# Antibody mutations at the helical face of a cichlid CARD protein

The antibody Fv covers a mostly helical surface of a CARD domain-containing protein from Cichlidae. One stretch mixes hydrophobic and acidic side chains, while another sets hydrophobic residues among basic ones.

Target sequence: MACFLLPLLAAPWRCGIRTFVQRVTVENLTQLLEALVIDNVLNELEKERIQEINQSRADKARDFIDTVKKKGEKACRIMISHLRTIDPTVSCQLGLSSGPSAHLGEIK

Starting antibody: VH: EVQLVESGGGLVQPGRSLRLSCTASGFTFSKHPMDWVRQAPGKGLEWVAEILTPWSDGHTEYAESVKGRFTISRDDSKSIVYLQMNSLRTEDTALYYCTRFSYTKLPGGGLELDRVWGKGTTVTVSS VL: DIQMTQSPSSVSASVGDRVTITCRASQSGNSYINWYQQKPGKAPKLLIYKASTLQSGVPSRFSGSGSGTDFTLTISSLQPEDFASYFCQQHNLGSWTFGGGTKVEME

This is the structural model for those sequences.
């Protein structure tokens, strides 16, 4: 697998993709798509396809993740870099944003 | 107010080393990739290096012209990005800018892009 | 590496002139161009991103167009504050490439 979303591969991090699909708003997903087009991770056609073909928010989010994973590890690292800025709720669910000593078993 | 302040520039002989620093303030530093861009006197802009966030394990990218000689790093506890420059050459002479991506979230899910730049620090590599 | 070929390298123009700057990418692709303005002694300023989207606060006399490999920045009626250097720029998976720049000078 080209991209395991490196911070998301440890046991608590394996739920990160599922959590993202459950929590991302359409607005934040649109902002992520825009950011990745600016970085040339996605092109405009891929962004439009993700937004137009999928009816549900969760399906858009899955298609987005799958598309970025096919782009390889660099693309995934760029996506993860934007996630923290654009969707802070994903950060809380992944256990990344709390003070440096927060343990993975603690919900923030 | 977002600010980026570069330091560490100076005059140095070819083959020597120099470390640049960029101190960031006014934003949550650890959430942002950081870049170095340089400009030789009277010349155009040249991208040097990028470091992503700790969420991406601090992934780095380098221009071919500096690969193997320069190392970008960050200290998120101090909000500082560094550029360690080894084996300096005369063609590395430039004004070095630190820069950061910024967003304004727009209604309906758009982004307004902006990029914040420091004022730069001058590196002169000369015998 | 993707190369960005920018032309002309300089242009002499008068206030009121239409100025056109072109940028060509070495590969046809999914990417698009950002445009920066730089005045002497100052950091670059983003004018246009995604080939044609004006940054907030940029006057409407600036416009960008193009797709694929060929991109254009147009200043429809040059103003005194527009004498500056202009750079196109592209991202590619974390890497940046700038065009060589175009200096717009008073005739």

All structures and binding changes here come from calculation, not experiment. Antibody residues carry H: (heavy) or L: (light), and unprefixed residues are the target's. Numbering is sequential along each chain. Each mutant is built on and compared with the best design so far.

## 1. What does H:Tyr103→Met + H:Gly110→Arg do?

In CDR-H3, H:Tyr103 hydrogen-bonds to His82 and rests against it and Thr85, while H:Gly110 grazes Thr30 and Gln31. Predicted affinity is far lower. No reliable pose emerges; losing the aromatic ring or crowding the glycine site could be responsible.

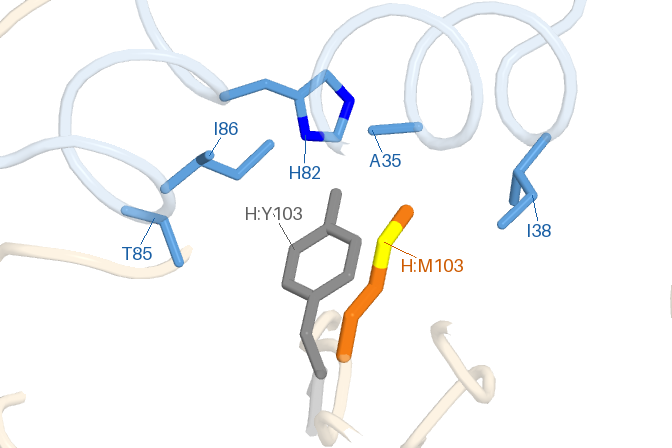
H:Tyr103→Met, old side chain gray and new orange, with target residues including His82 and Thr85 in blue. Dashes in these pictures mark polar contacts in a single prediction; the text follows the consensus of the predictions, so the two can differ.

## 2. How does H:Ser56→Leu + L:His91→Tyr fare?

H:Ser56 in CDR-H2 hydrogen-bonds to Arg77 and Ser81. L:His91 in CDR-L3 bonds to the Ile38 backbone and touches Asp39. The calculation disfavors the pair. The pose is uncertain, but leucine lacks serine's hydrogen-bonding hydroxyl, which may contribute.

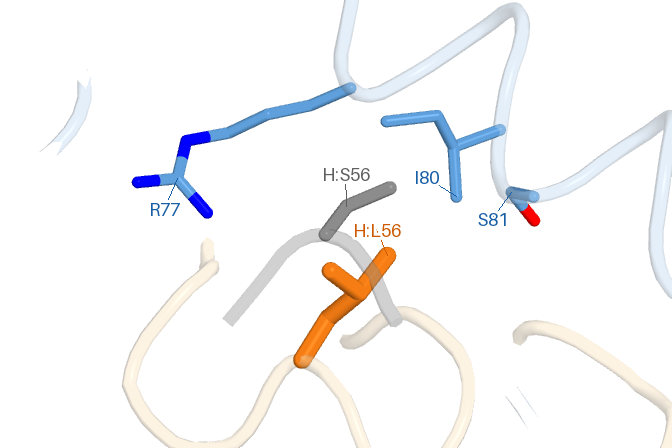
H:Ser56→Leu beside Arg77, Ile80 and Ser81.

## 3. What follows from H:Trp55→Tyr + H:Phe101→Gly?

H:Trp55 in CDR-H2 lies against Ile80, Leu83, Arg84, Ser91 and Leu94, and H:Phe101 in CDR-H3 meets Ile38. This mutant is a poorer predicted binder. Its contacts are unresolved, though both mutations plausibly reduce hydrophobic burial.

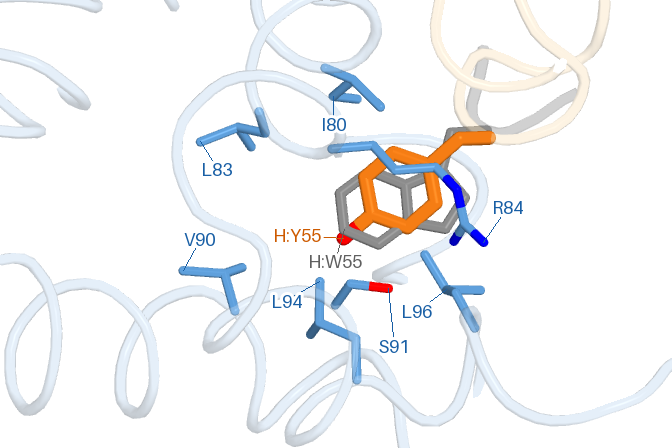
H:Trp55→Tyr overlaid on the earlier pose, near Ile80, Leu83 and Arg84.

## 4. What about H:Leu52→Ile + H:Leu106→Val?

H:Leu52 in CDR-H2 contacts Arg77 and Ile78; H:Leu106 in CDR-H3 skims Glu27 and Gln31. The pair is strongly disfavored by the calculation. No dependable pose results. Both replacements branch closer to the backbone, which might strain their loops.

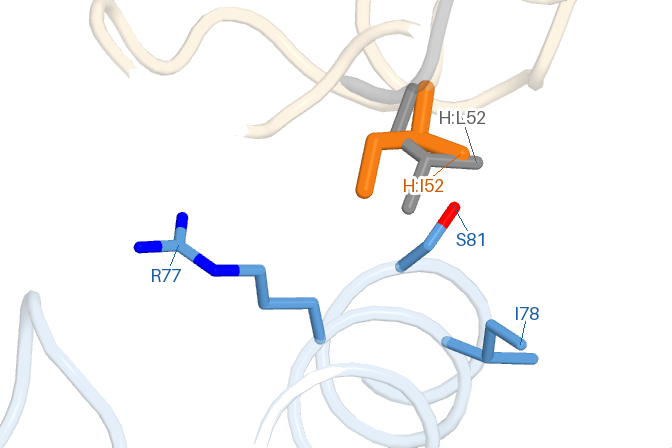
H:Leu52→Ile overlaid on the earlier pose, with Arg77, Ile78 and Ser81.

## 5. What happens with L:Tyr32→Val?

L:Tyr32 in CDR-L1 leans on Val37. Predicted affinity is higher, and the mutation is carried forward. Valine only brushes Val37 and Ile38. The H:Leu106 backbone gains a hydrogen bond to Gln31, while L:His91 loses its bond to Ile38. A smaller side chain may let neighboring loops settle differently.

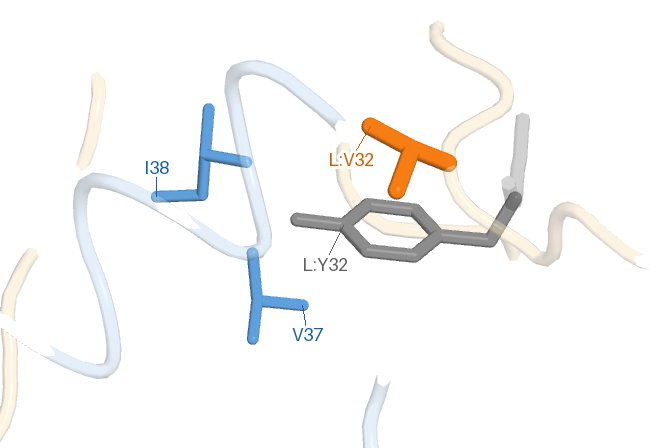
L:Tyr32→Val beside Val37 and Ile38.

## 6. How does H:Phe101→Asp + H:Lys105→Ala compare?

H:Phe101 now touches His82. H:Lys105 in CDR-H3 lies along Gln31 and Ile86, hydrogen-bonding to the latter's backbone. The mutant is a much poorer predicted binder. It cannot be placed reliably, but alanine forfeits that bond, and aspartate may be repelled by Asp39.

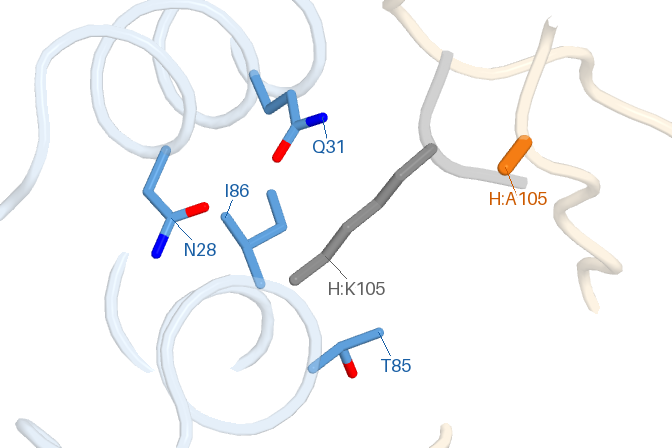
H:Lys105→Ala overlaid on the earlier pose, near Gln31 and Ile86.

## 7. What does H:Phe101→His + H:Lys105→Ser change?

Again the old residues touch His82, Gln31 and Ile86. Predicted affinity is about the same, and the pair is not kept. H:His101 hydrogen-bonds to Asp39 and H:Ser105 to Gln31. H:Tyr103 trades Ile86 for Ile38 and gains bonds to Asp39 and the Ala35 backbone. These gains may offset the lost contacts.

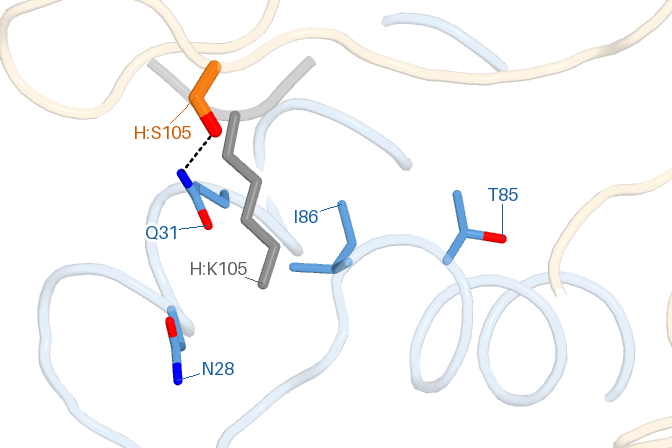
H:Lys105→Ser with Asn28, Gln31, Thr85 and Ile86.

## 8. What is the effect of H:Leu111→Lys?

H:Leu111 in CDR-H3 nestles against Gln31, Glu34 and Ala35. The calculation strongly disfavors lysine and yields no trustworthy pose. Despite the nearby glutamate, partly burying a charge probably costs more than it returns.

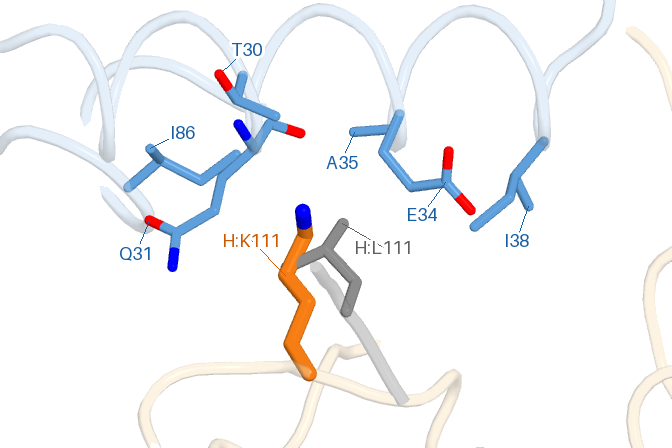
H:Leu111→Lys overlaid on the earlier pose, by Gln31, Glu34 and Ala35.

## 9. How does H:Tyr103→Val + H:Leu113→Tyr fare?

Within CDR-H3, H:Tyr103 now contacts Thr85 and Ile86, and H:Leu113 meets Ile38. Predicted affinity is much lower. The arrangement is unclear; valine may reach too little of the target, or the new tyrosine may crowd Ile38.

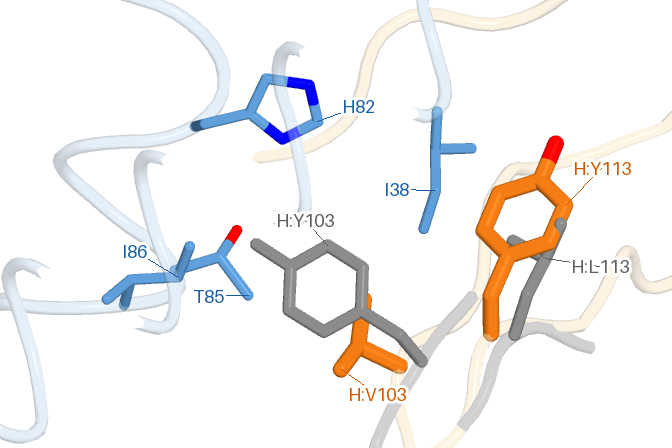
H:Tyr103→Val + H:Leu113→Tyr overlaid on the earlier pose, with Ile38, His82, Thr85 and Ile86.

## 10. What about H:Gly108→Glu + L:Val32→Ile?

H:Gly108 in CDR-H3 grazes Glu27, as L:Val32 does Val37 and Ile38. The result is a poorer predicted binder. Isoleucine sits more snugly against both, but glutamate finds no steady partner and H:Leu106 loses its bond to Gln31. Repulsion from Glu27 might disturb the loop.

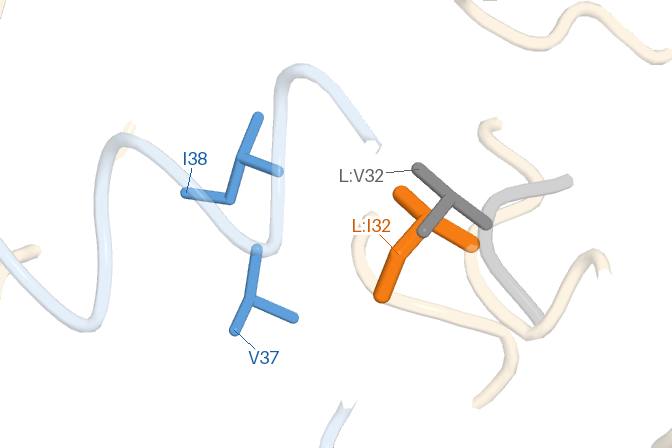
L:Val32→Ile beside Val37 and Ile38.

## 11. What follows from H:Trp55→Gly + H:Lys105→Ala?

H:Trp55 now rests on Arg84 and Leu96, while H:Lys105 engages Gln31 and Ile86. This pair is heavily disfavored by the calculation. No clear pose remains, plausibly because two long contacting side chains disappear together.

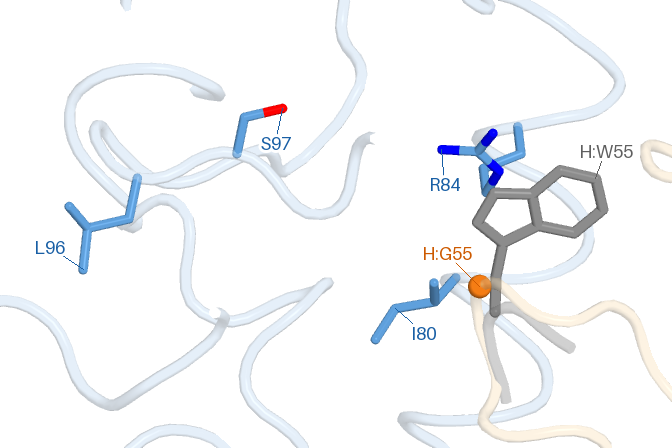
H:Trp55→Gly near Ile80, Arg84 and Leu96.

## 12. What does H:Trp55→Met + H:Phe101→Asn do?

H:Trp55 contacts Arg84 and Leu96, and H:Phe101 contacts His82. The mutant is a better predicted binder and becomes the best design so far. Methionine keeps both partners and adds Ile80, asparagine lightly touches Asp39, and H:Tyr103 leaves Thr85 and Ile86. A flexible hydrophobic chain may fit this patch well, though either mutation could drive the gain.

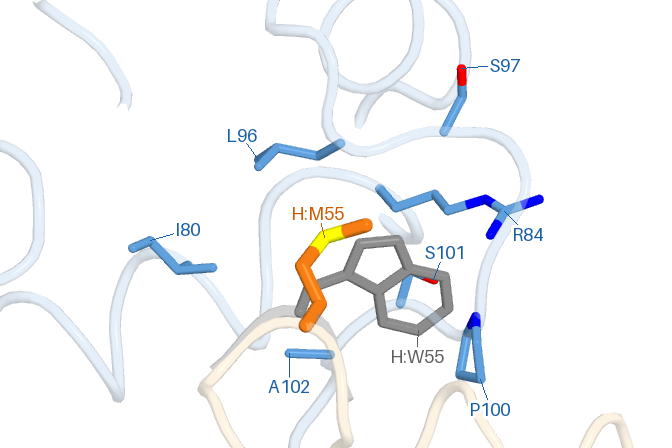
H:Trp55→Met near Ile80, Arg84 and Leu96.

## 13. How does H:Ser102→Gln + H:Tyr103→Arg compare?

H:Ser102 has no steady target partner; its neighbor H:Tyr103 lies against Ala35, Ile38 and His82. Predicted affinity is far lower. In a different pose, arginine touches Ile38, hydrogen-bonds to Asn40 and the Val37 backbone, and forms a salt bridge with Glu44, while glutamine stays unengaged. These bonds apparently cannot replace the earlier fit.

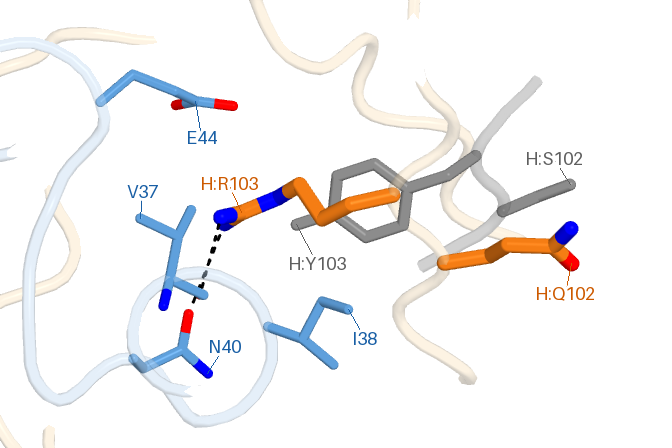
H:Ser102→Gln + H:Tyr103→Arg, the old binder overlaid on the new pose, with Val37, Ile38, Asn40 and Glu44.

## 14. What happens with L:Tyr49→Arg?

The framework residue L:Tyr49 sits against Ile38. Arginine makes a much poorer predicted binder. Its placement is uncertain, but a charged group likely covers isoleucine less well than an aromatic ring does.

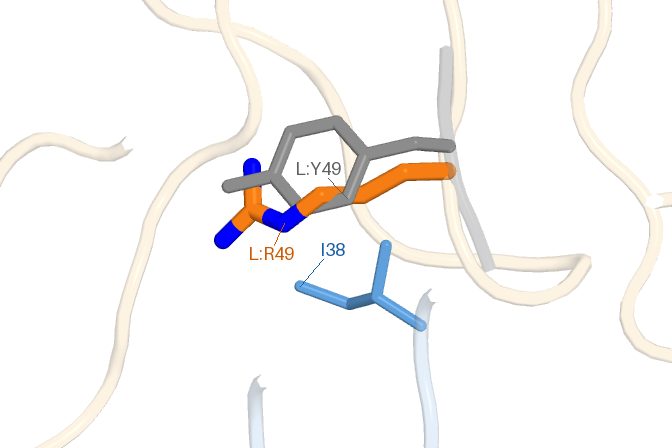
L:Tyr49→Arg beside Ile38.

## 15. What does H:His32→Tyr + H:Met55→Gly change?

H:His32 in CDR-H1 makes no lasting target contact; H:Met55 touches Ile80, Arg84 and Leu96. The calculation strongly disfavors this mutant. The pose shifts, with tyrosine meeting Thr85 and L:Val32 meeting Val37, while glycine scarcely reaches Ile80 and Leu96. Losing methionine's packing probably outweighs the additions.

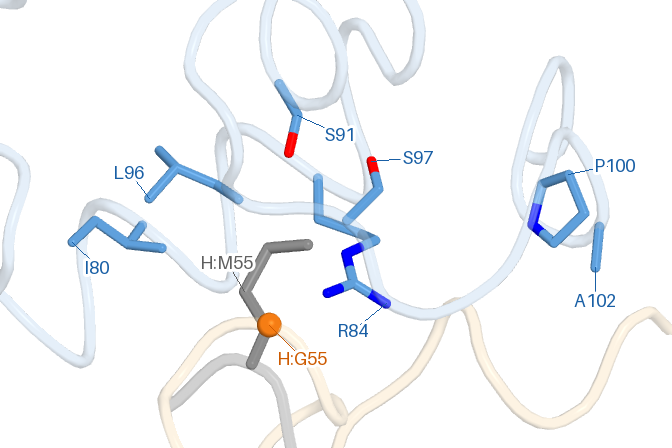
H:Met55→Gly near Ile80, Arg84 and Leu96.

## 16. What is the effect of L:His91→Tyr alone?

L:His91 now hydrogen-bonds through its backbone to Asn40. Predicted affinity is lower. The pose shifts and tyrosine only grazes Asn40, suggesting that the larger ring fits poorly, as it may in mutant 2.

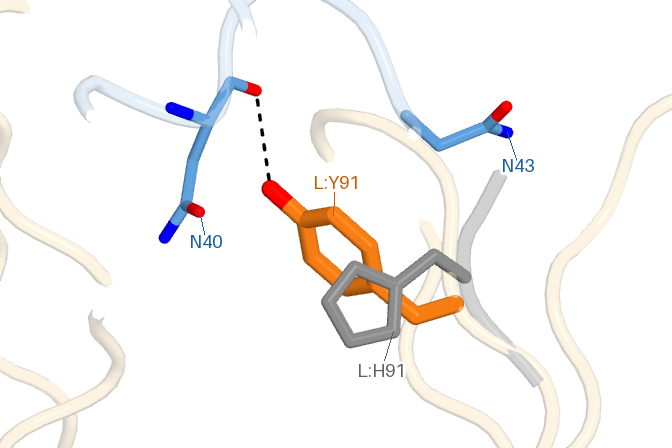
L:His91→Tyr, the old binder overlaid on the new pose, with Asn40 and Asn43.

## 17. How does H:Lys31→Asn + H:Leu106→Trp fare?

H:Lys31 in CDR-H1 lies against the like-charged Arg84, and the H:Leu106 backbone bonds to Gln31. The calculation favors the pair, and both are kept. In a shifted pose, asparagine still touches Arg84 and its backbone bonds to Thr85, while tryptophan retains the Gln31 bond. Relief of charge repulsion is a plausible reason, though neither mutation is tested alone.

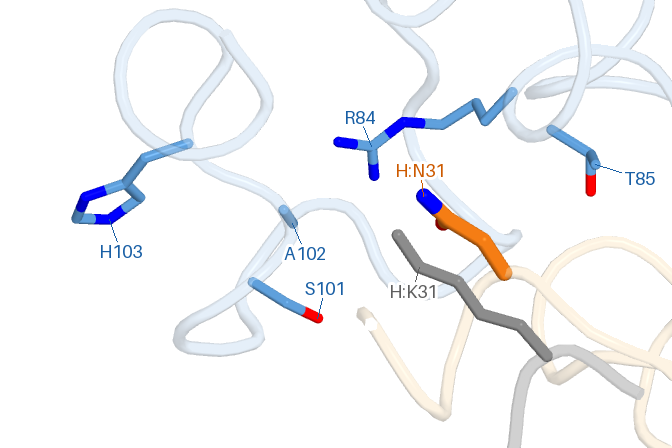
H:Lys31→Asn near Arg84 and Thr85.

## Which design comes out best?

Mutant 17 does, carrying H:Lys31→Asn + H:Trp55→Met + H:Phe101→Asn + H:Leu106→Trp + L:Tyr32→Val. It is a far better predicted binder than the start, with an interface modelled at moderate confidence.

Final antibody: VH: EVQLVESGGGLVQPGRSLRLSCTASGFTFSNHPMDWVRQAPGKGLEWVAEILTPMSDGHTEYAESVKGRFTISRDDSKSIVYLQMNSLRTEDTALYYCTRNSYTKWPGGGLELDRVWGKGTTVTVSS VL: DIQMTQSPSSVSASVGDRVTITCRASQSGNSVINWYQQKPGKAPKLLIYKASTLQSGVPSRFSGSGSGTDFTLTISSLQPEDFASYFCQQHNLGSWTFGGGTKVEME

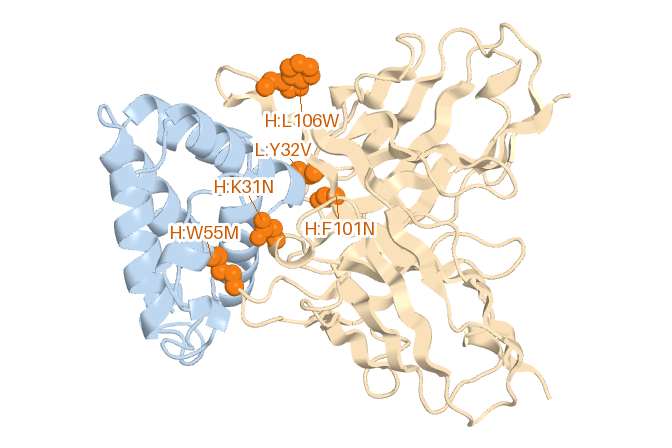
The final complex, target pale blue and antibody pale orange, with side chains that differ from the start as orange spheres.

## What does this target want from a binder?

The predictions favor hydrophobic cover for Ala35 and Ile38, supplied by H:Leu111, H:Leu113 and L:Tyr49, with H:Tyr103 bridging to His82. On the basic stretch, the best design sets H:Leu52 against Ile78, H:Met55 against Ile80 and Leu83, and the small, polar H:Ser56 by Arg77 and Ser81. Salt bridges from H:Glu61 to Lys74 and L:Lys50 to Glu34 are present but untested.

The calculation also favors compact L:Val32 over tyrosine and L:His91 over a larger ring. Neutral, polar H:Asn31 and H:Asn101 appear suitable, though only paired mutations support them.

The clearest predicted penalties come from positive charge replacing H:Leu111 or L:Tyr49. Paired mutants also argue against replacing H:Tyr103, shrinking H:Met55 to glycine or H:Lys105 to alanine, and adding acidic side chains near Glu27 or Asp39.